# Reshaping a minibinder for 6-carboxy-5,6,7,8-tetrahydropterin synthase

A glycine flanked by two histidines marks a strand in this site on 6-carboxy-5,6,7,8-tetrahydropterin synthase from Actinomycetes. A 92-residue helical minibinder was varied against the site, each mutant being built on, and compared with, the best design so far.

Target sequence: MSAHSVSVRHNFETAHRLPHLAGKCVNLHGHSWWMEAEVSAPALHAGAVVEFGALKARVREWIDVHLDHGAMLGADDPLVNVLAEHKSKVYRFGAQDPEPAEQLAHGLAHPTVEAVAELLARVVEDALRSLPAAPGARVAEVTVRETHVNSASWRSTEKDSS

Starting binder: HGEAAAIIAEVRRNPNLSVEEMRRAARALRRIVEESGRLSEEGRRILQNAAGALLRQVREFDEADEEERRRTRSIVVLLILLLAIAVDAFQQ

In silico complex, binder last:
């Protein structure tokens, strides 16, 4: 369908825990996360889908400010207040009174790999909307890896709507 | 106040910890949790489990080659800092 695409990639280091799951996922632990987002368009504008450097910079800055060297936690996790009060970077999933950046995690109650992929798709879409881009440009896919063997992908369904 | 606060200060001053410094910090934090009479059941469970996971990641770091160590040092240091903060907070 789309004839053209560009990709942005970024690594970040952050902790998370998933206390709603059984097993070892309930422990606070960290990963070197890798993400790749694909932005596509049916045609180009001024020879591009979007200015690649600007998109990459916006996504990197958002991650650096809000996720990198911090913790991703569900809003009800007892560690939220402890870490935030001691100057740790905390990003809450599912907060009822979210900080502005946390509004992008609406409907995502836990920082699972799948939820992080969807969050980052929203981050890239916001960055894309803030830039001159080809008509019809959109985030097509975001893949996130928390280890070299565990990954999740979010894929747009916008092509199927009329 | 205590040993956890000293770990926080040291990590913030010099985050480029050696493996021996990482191991020492992780073991100290585990010991503080195990010996504490001030933790709720939930706090003890969370911190014991975090300390166990941290010690495993320190061991994995120690066993890694130099390239892997360069990629993962900041993760181990981040976890030491976060656990020390949580331990310090629960001790107060």
């Amino acid at each position: 369908m789309s004839a053209h695409s560009v990709s942005v990639r970024h690594n970040f280091e952050t902790a998370h825990r998933l206390p709603h799951l059984a097993g070892k996922c309930v422990n606070l632990h960290g990963h070197s996360w890798w993400m790749e987002a694909e932005v596509s368009a049916p045609a180009l504008h001024a020879g591009a889908v979007v200015e690649f450097g600007a998109l990459k910079a916006r996504v990197r800055e958002w991650i650096d400010v809000h996720l990198d060297h911090g913790a991703m936690l569900g809003a009800d996790d007892p560690l939220v207040n402890v870490l935030a009060e001691h100057k740790s970077k905390v990003y809450r999933f599912g907060a009822q009174d979210p900080e502005p950046a946390e509004q992008l995690a609406h409907g995502l109650a836990h920082p699972t790999v799948e939820a992080v992929a969807e969050l980052l798709a929203r981050v890239v879409e916001d960055a894309l909307r803030s830039l001159p881009a080809a008509p019809g440009a959109r985030v097509a896919e975001v893949t996130v890896r928390e280890t070299h063997v565990n990954s999740a992908s979010w894929r747009s369904t916008e092509k199927d709507s009329s | 106040h205590g040993e956890a606060a000293a770990i926080i200060a040291e990590v913030r001053r010099n985050p480029n910890l050696s493996v021996e410094e990482m191991r020492r910090a992780a073991r100290a934090l585990r010991r503080i949790v195990e010996e504490s009479g001030r933790l709720s059941e939930e706090g003890r469970r969370i911190l014991q489990n975090a300390a166990g996971a941290l010690l495993r990641q320190v061991r994995e770091f120690d066993e890694a080659d130099e390239e892997e160590r360069r990629r993962t040092r900041s993760i181990v240091v981040l976890l030491i800092l976060l656990l020390a903060i949580a331990v310090d907070a629960f001790q107060q």

All structures and binding effects were computed, and none was tested experimentally.

## Arginine 12 to lysine, isoleucine 46 to threonine

In the binder, Arg12 of helix 1 grazed target His86, and Ile46 of helix 3 rested against target Pro78 and Leu79. Bearing both substitutions, the binder was predicted to bind less strongly. No reliable pose emerged, but a smaller, polar threonine may have covered that hydrophobic patch poorly.

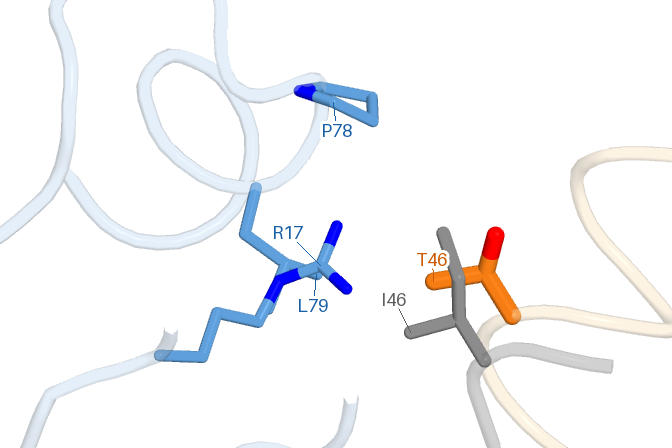
Isoleucine 46 to threonine near target Pro78 and Leu79, with the old side chain gray, the new one orange and target residues blue. Dashes in these pictures mark polar contacts in a single prediction; a bond that most other predictions lack is treated as absent in the text.

## Leucine 78 to isoleucine, leucine 81 to glutamate

On binder helix 4, Leu78 touched target Thr14 and His69, while Leu81 had no steady partner. The mutant behaved as an improved binder in the model and was carried forward. Ile78 met target Glu13 and His69, and Glu81 remained unengaged. Binder Gln57 and Arg71 gained hydrogen bonds to the target's Gly30 backbone and His148, respectively, suggesting that the helices had settled differently.

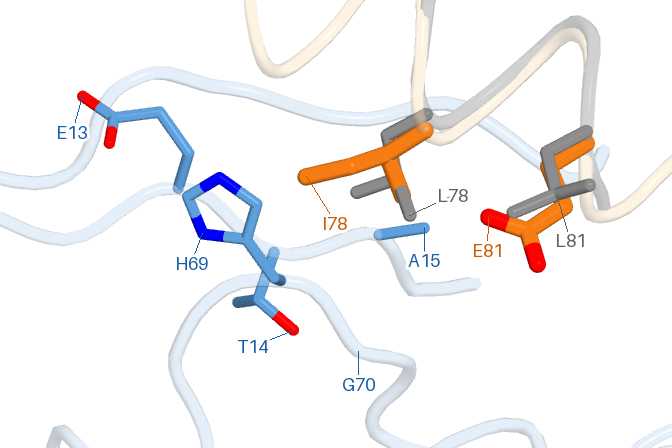
Leucine 78 to isoleucine and leucine 81 to glutamate, with target Glu13, Thr14 and His69.

## Glutamine 57 to glutamate, leucine 82 to valine

Binder Gln57, on helix 3, hydrogen-bonded to the target's Gly30 backbone, and Leu82, on helix 4, contacted target Leu83. When introduced together, the substitutions impaired predicted binding. The pose was uncertain, but glutamate cannot donate a hydrogen bond as glutamine can, and valine may have been too short.

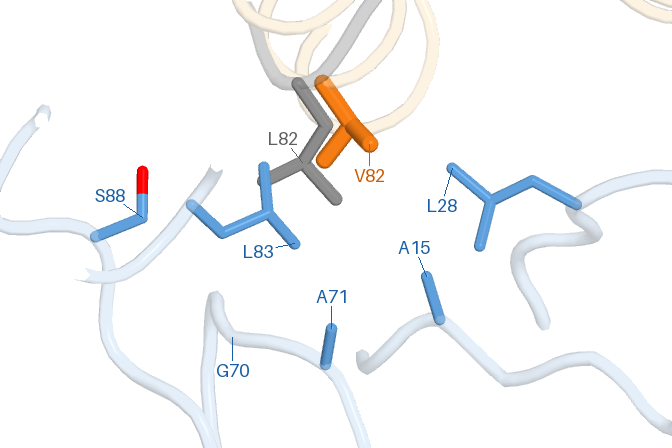
Leucine 82 to valine near target Leu28 and Leu83.

## Glutamine 57 to serine, alanine 86 to histidine

Binder Gln57 held that same backbone bond, while Ala86 of helix 4 brushed target Leu79 and Val82. The model suggested that the pair left affinity lower than before. It offered no dependable pose, though serine may have fallen short of the backbone, or histidine crowded the target helix.

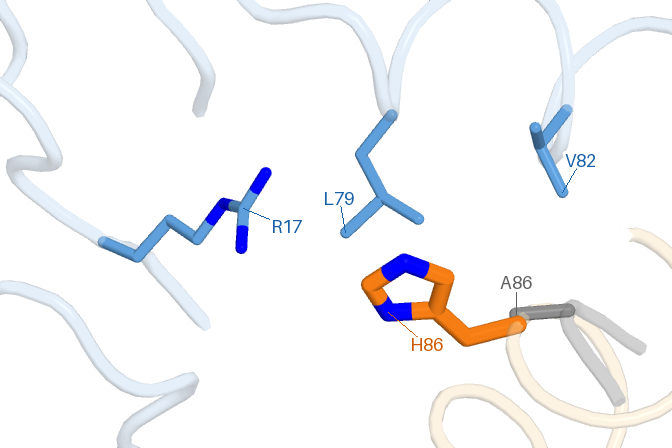
Alanine 86 to histidine near target Leu79 and Val82.

## Arginine 71 to histidine

Arg71, on binder helix 4, hydrogen-bonded to target Ser32 and His148. With histidine in place, predicted binding was roughly maintained, and the substitution was not kept. His71 only skimmed target Glu13 and Ser32, but new packing elsewhere, including binder Ile46 against target Pro78 and Leu79, may have compensated.

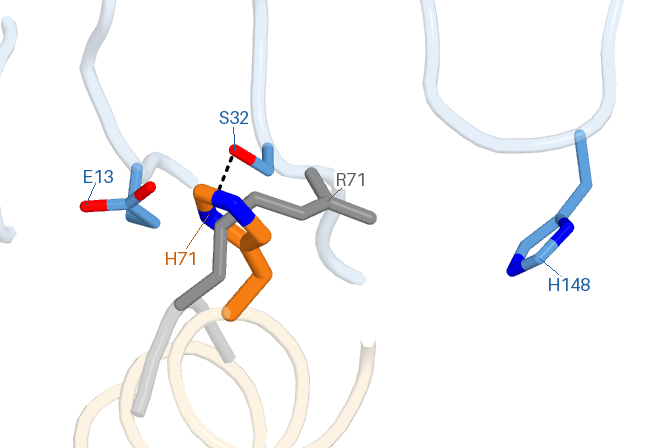
Arginine 71 to histidine near target Glu13, Ser32 and His148.

## Glutamine 57 to lysine, isoleucine 75 to glutamine

Binder Gln57 bonded to target Gly30, and Ile75 of helix 4 lay across target Glu13, Thr14, Gly30 and His31. The mutant was flagged for a large predicted affinity loss. It could not be placed reliably, perhaps because both a hydrogen bond and nonpolar cover over the strands were disturbed.

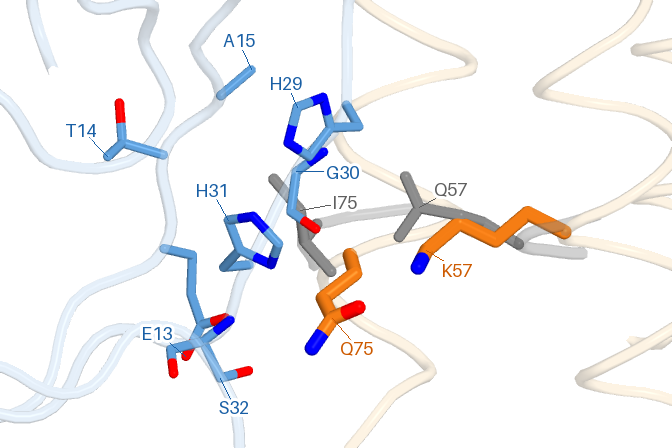
Isoleucine 75 to glutamine and glutamine 57 to lysine near target Gly30 and His31.

## Arginine 71 to glutamine, threonine 72 to glutamine, leucine 82 to arginine, aspartate 88 to tyrosine

Along binder helix 4, Arg71 bonded to target Ser32 and His148, Thr72 had no stable contact, Leu82 met target Leu83, and Asp88 grazed target His86. Bearing these substitutions, the binder was expected to bind far less strongly. No pose was trustworthy, but placing arginine's charge in a hydrophobic contact was a plausible cause.

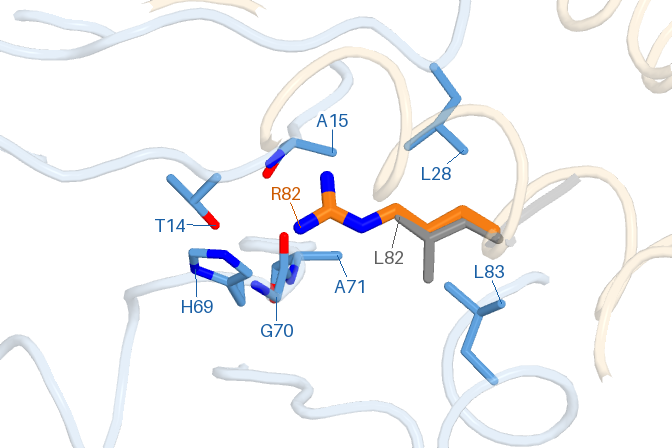
Leucine 82 to arginine, laid onto the earlier design's pose, near target Leu28 and Leu83.

## Serine 74 to glycine

Ser74, on binder helix 4, hydrogen-bonded to target Glu13. The modelled mutant behaved much like the best design so far and was set aside. Gly74 scarcely reached that glutamate, so the bond was probably dispensable, or offset by renewed packing of binder Ile46 on target Pro78 and Leu79.

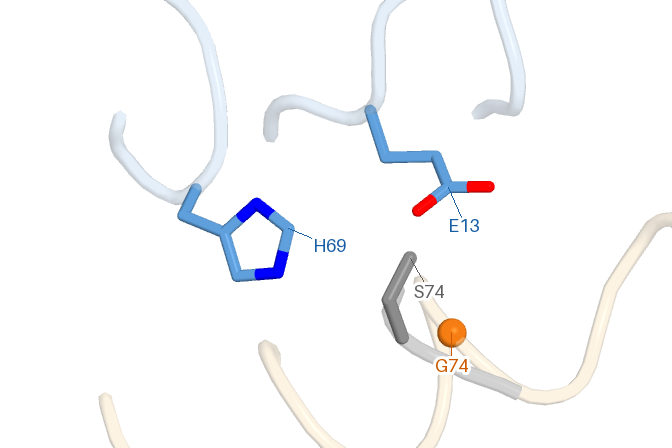
Serine 74 to glycine near target Glu13 and His69.

## Leucine 82 to methionine

Binder Leu82 leaned on target Leu83. When introduced here, methionine improved predicted binding and was retained. Met82 kept that contact and added target Gly70 and Ala71. Its long, flexible, uncharged side chain probably fitted the recess in a way that short valine and charged arginine could not.

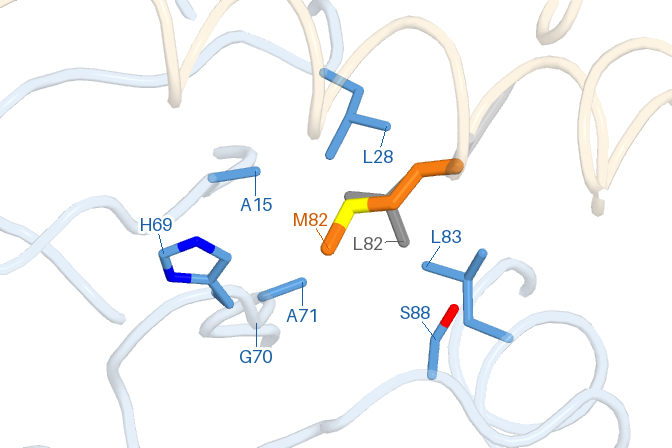
Leucine 82 to methionine near target Gly70, Ala71 and Leu83.

## Arginine 71 to asparagine, isoleucine 85 to valine, alanine 89 to leucine, phenylalanine 90 to methionine

Binder Arg71 made a backbone hydrogen bond to target Ser32. Farther along helix 4, Ile85 contacted target Leu83 and His86, Ala89 brushed target Val82 and His86, and Phe90 met target Val82. The model put affinity lower than before. Asn71 lost the bond, while Val85 and Met90 kept their partners and Leu89 packed against target Val82, Glu85 and His86. That added packing apparently could not offset the other changes.

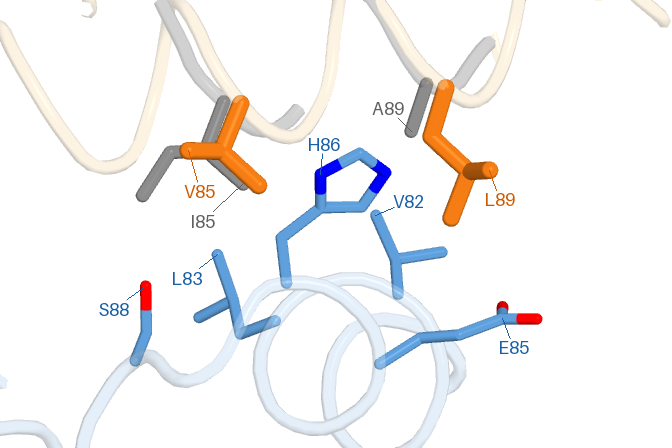
Isoleucine 85 to valine and alanine 89 to leucine near target Val82, Leu83 and His86.

## Arginine 12 to lysine, asparagine 49 to alanine

Binder Arg12 lightly touched target His86, as Asn49 of helix 3 did target Asn27. With both applied, predicted binding was about maintained, and neither was kept. Lys12 found no steady partner, while Ala49 rested on target Asn27. This tolerance of lysine pointed to Thr46 as the first mutant's likelier liability.

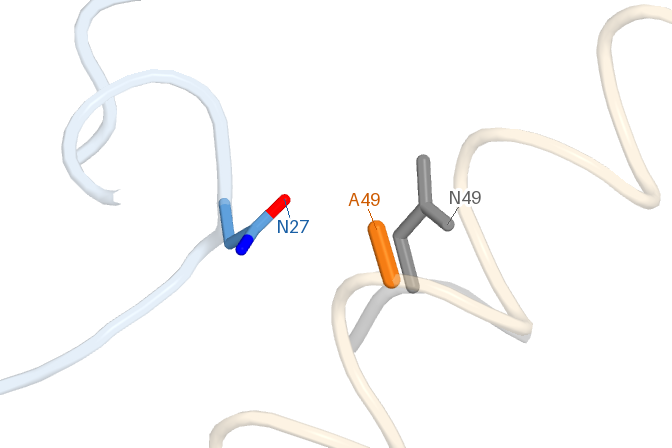
Asparagine 49 to alanine beside target Asn27.

## Arginine 12 to lysine, glutamate 42 to leucine, glutamine 57 to methionine, isoleucine 78 to glutamate

Binder Arg12 grazed target His86, and Glu42 of helix 3 skimmed target Pro78. Gln57 bonded to target Gly30, while Ile78 contacted target Glu13 and His69. The prediction flagged a large affinity loss. The pose was unresolved, but methionine lacks glutamine's amide, and Glu78 may have repelled target Glu13.

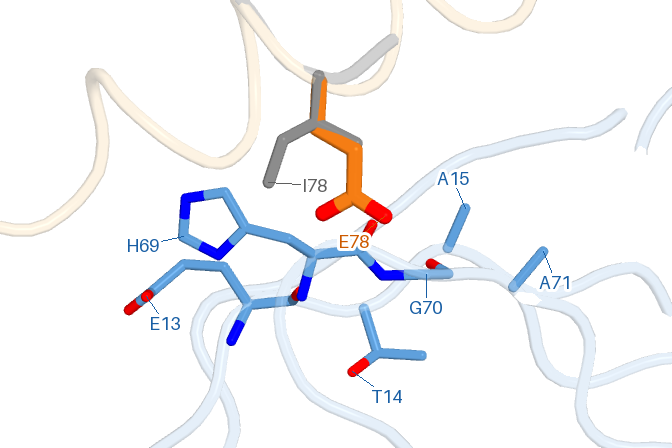
Isoleucine 78 to glutamate, laid onto the earlier design's pose, near target Glu13 and His69.

## Glutamine 57 to valine, isoleucine 78 to tyrosine

Binder Gln57 again started against target Gly30, and Ile78 against target Glu13 and His69. Bearing this pair, the binder was predicted to bind far less strongly. No convincing pose was found; valine's side chain cannot hydrogen-bond, and tyrosine may have been too bulky.

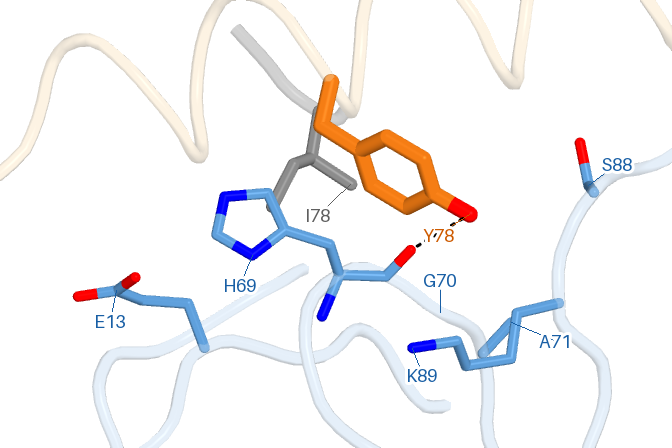
Isoleucine 78 to tyrosine near target Glu13 and His69.

## Alanine 53 to serine, arginine 56 to glutamate, serine 74 to alanine, phenylalanine 90 to tryptophan

On binder helix 3, Ala53 and Arg56 brushed target Asn27. On helix 4, Ser74 now only grazed target Glu13 and His69, and Phe90 contacted target Val82. The mutant behaved as a greatly improved binder in the model and became the best design so far.

Ser53 hydrogen-bonded to target Asn27, and Glu56 formed a salt bridge with target Lys24, which arginine had probably repelled. Ala74 packed against target Glu13, and the larger ring of Trp90 covered target Pro78, Leu79 and Val82. Charge pairing and broader packing could both have helped, but no substitution was isolated.

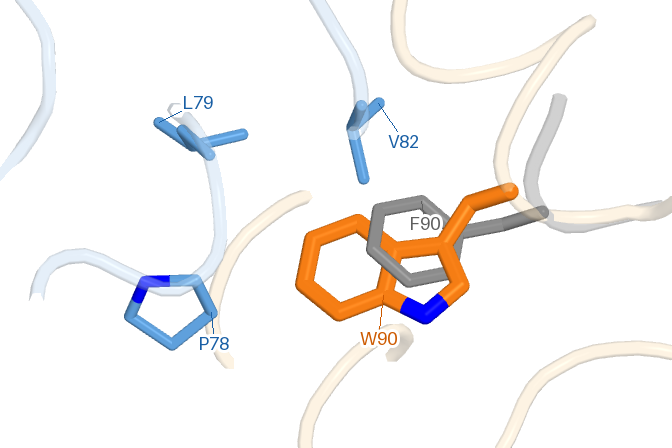
Phenylalanine 90 to tryptophan near target Pro78, Leu79 and Val82.

## Asparagine 49 to glycine, arginine 71 to histidine

Binder Asn49 now lay against target Asn27, and Arg71 against target Ser32. When introduced into this binder, the substitutions improved predicted binding and were adopted. Gly49 made little contact, but His71 hydrogen-bonded to target Glu13. Binder Arg12 and Ser53 also gained bonds to the backbones of target His86 and Leu28, respectively. Histidine alone had been neutral earlier, so the gain may have depended on Gly49 or the intervening substitutions.

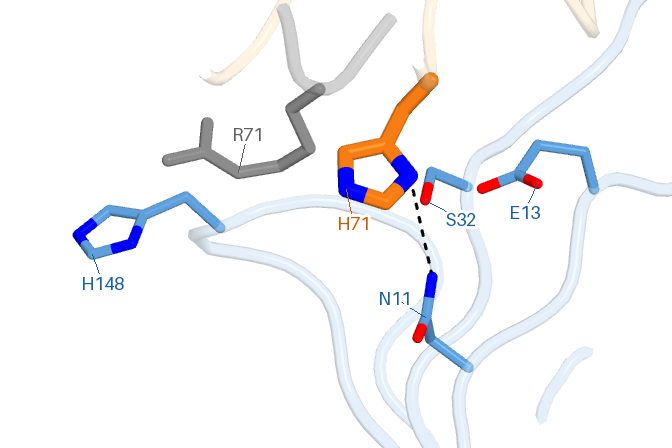
Arginine 71 to histidine near target Glu13 and Ser32.

## Glutamate 56 to tryptophan, glutamine 57 to serine, isoleucine 75 to serine, isoleucine 85 to tryptophan

Binder Glu56 paired with target Lys24, Gln57 bonded to target Gly30, Ile75 covered the target strands, and Ile85 met target Val82, Leu83 and His86. The model suggested that these substitutions left affinity far lower than before. The salt bridge and backbone bond vanished, Ser75 retained only target His31, and Trp85 hardly engaged. Losing several anchors together probably explained the drop.

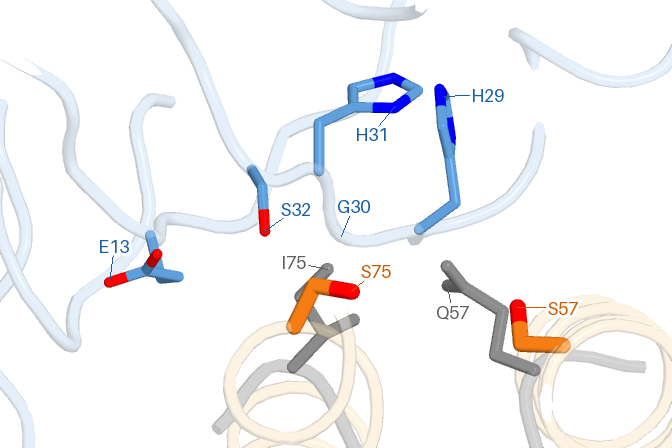
Isoleucine 75 to serine and glutamine 57 to serine near target Gly30 and His31.

## What the target wants from a binder

The best design overall came from adding Gly49 and His71 to the retained Ser53, Glu56, Ala74, Ile78, Glu81, Met82 and Trp90. It was predicted to bind far better than the start, through a confidently modelled interface.

Final binder: HGEAAAIIAEVRRNPNLSVEEMRRAARALRRIVEESGRLSEEGRRILQGAAGSLLEQVREFDEADEEERRHTRAIVVILIEMLAIAVDAWQQ

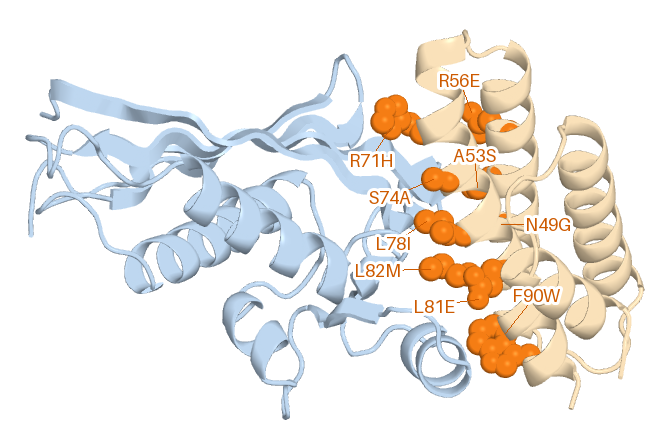
The final complex, with the target pale blue, the binder pale orange and side chains that differ from the start as orange spheres.

The predictions favored a nonpolar face on binder helix 4: Ile75 and Ile78 over the target strands, flexible Met82 reaching target Gly70 and Ala71, and Ile85 on the target helix. Binder Trp90 and Ile46 covered the patch around target Pro78 and Leu79.

Around that face, they favored matched polar groups: an acid at binder position 56 for target Lys24, His71 for target Glu13, and Arg12, Ser53 and Gln57 for the target backbone. Every mutant replacing Gln57 fared worse, although each carried other substitutions. With the same caveat, the predictions argued against polar residues at binder positions 46 and 75, an acid or bulky ring at 78, and a short or charged side chain at 82.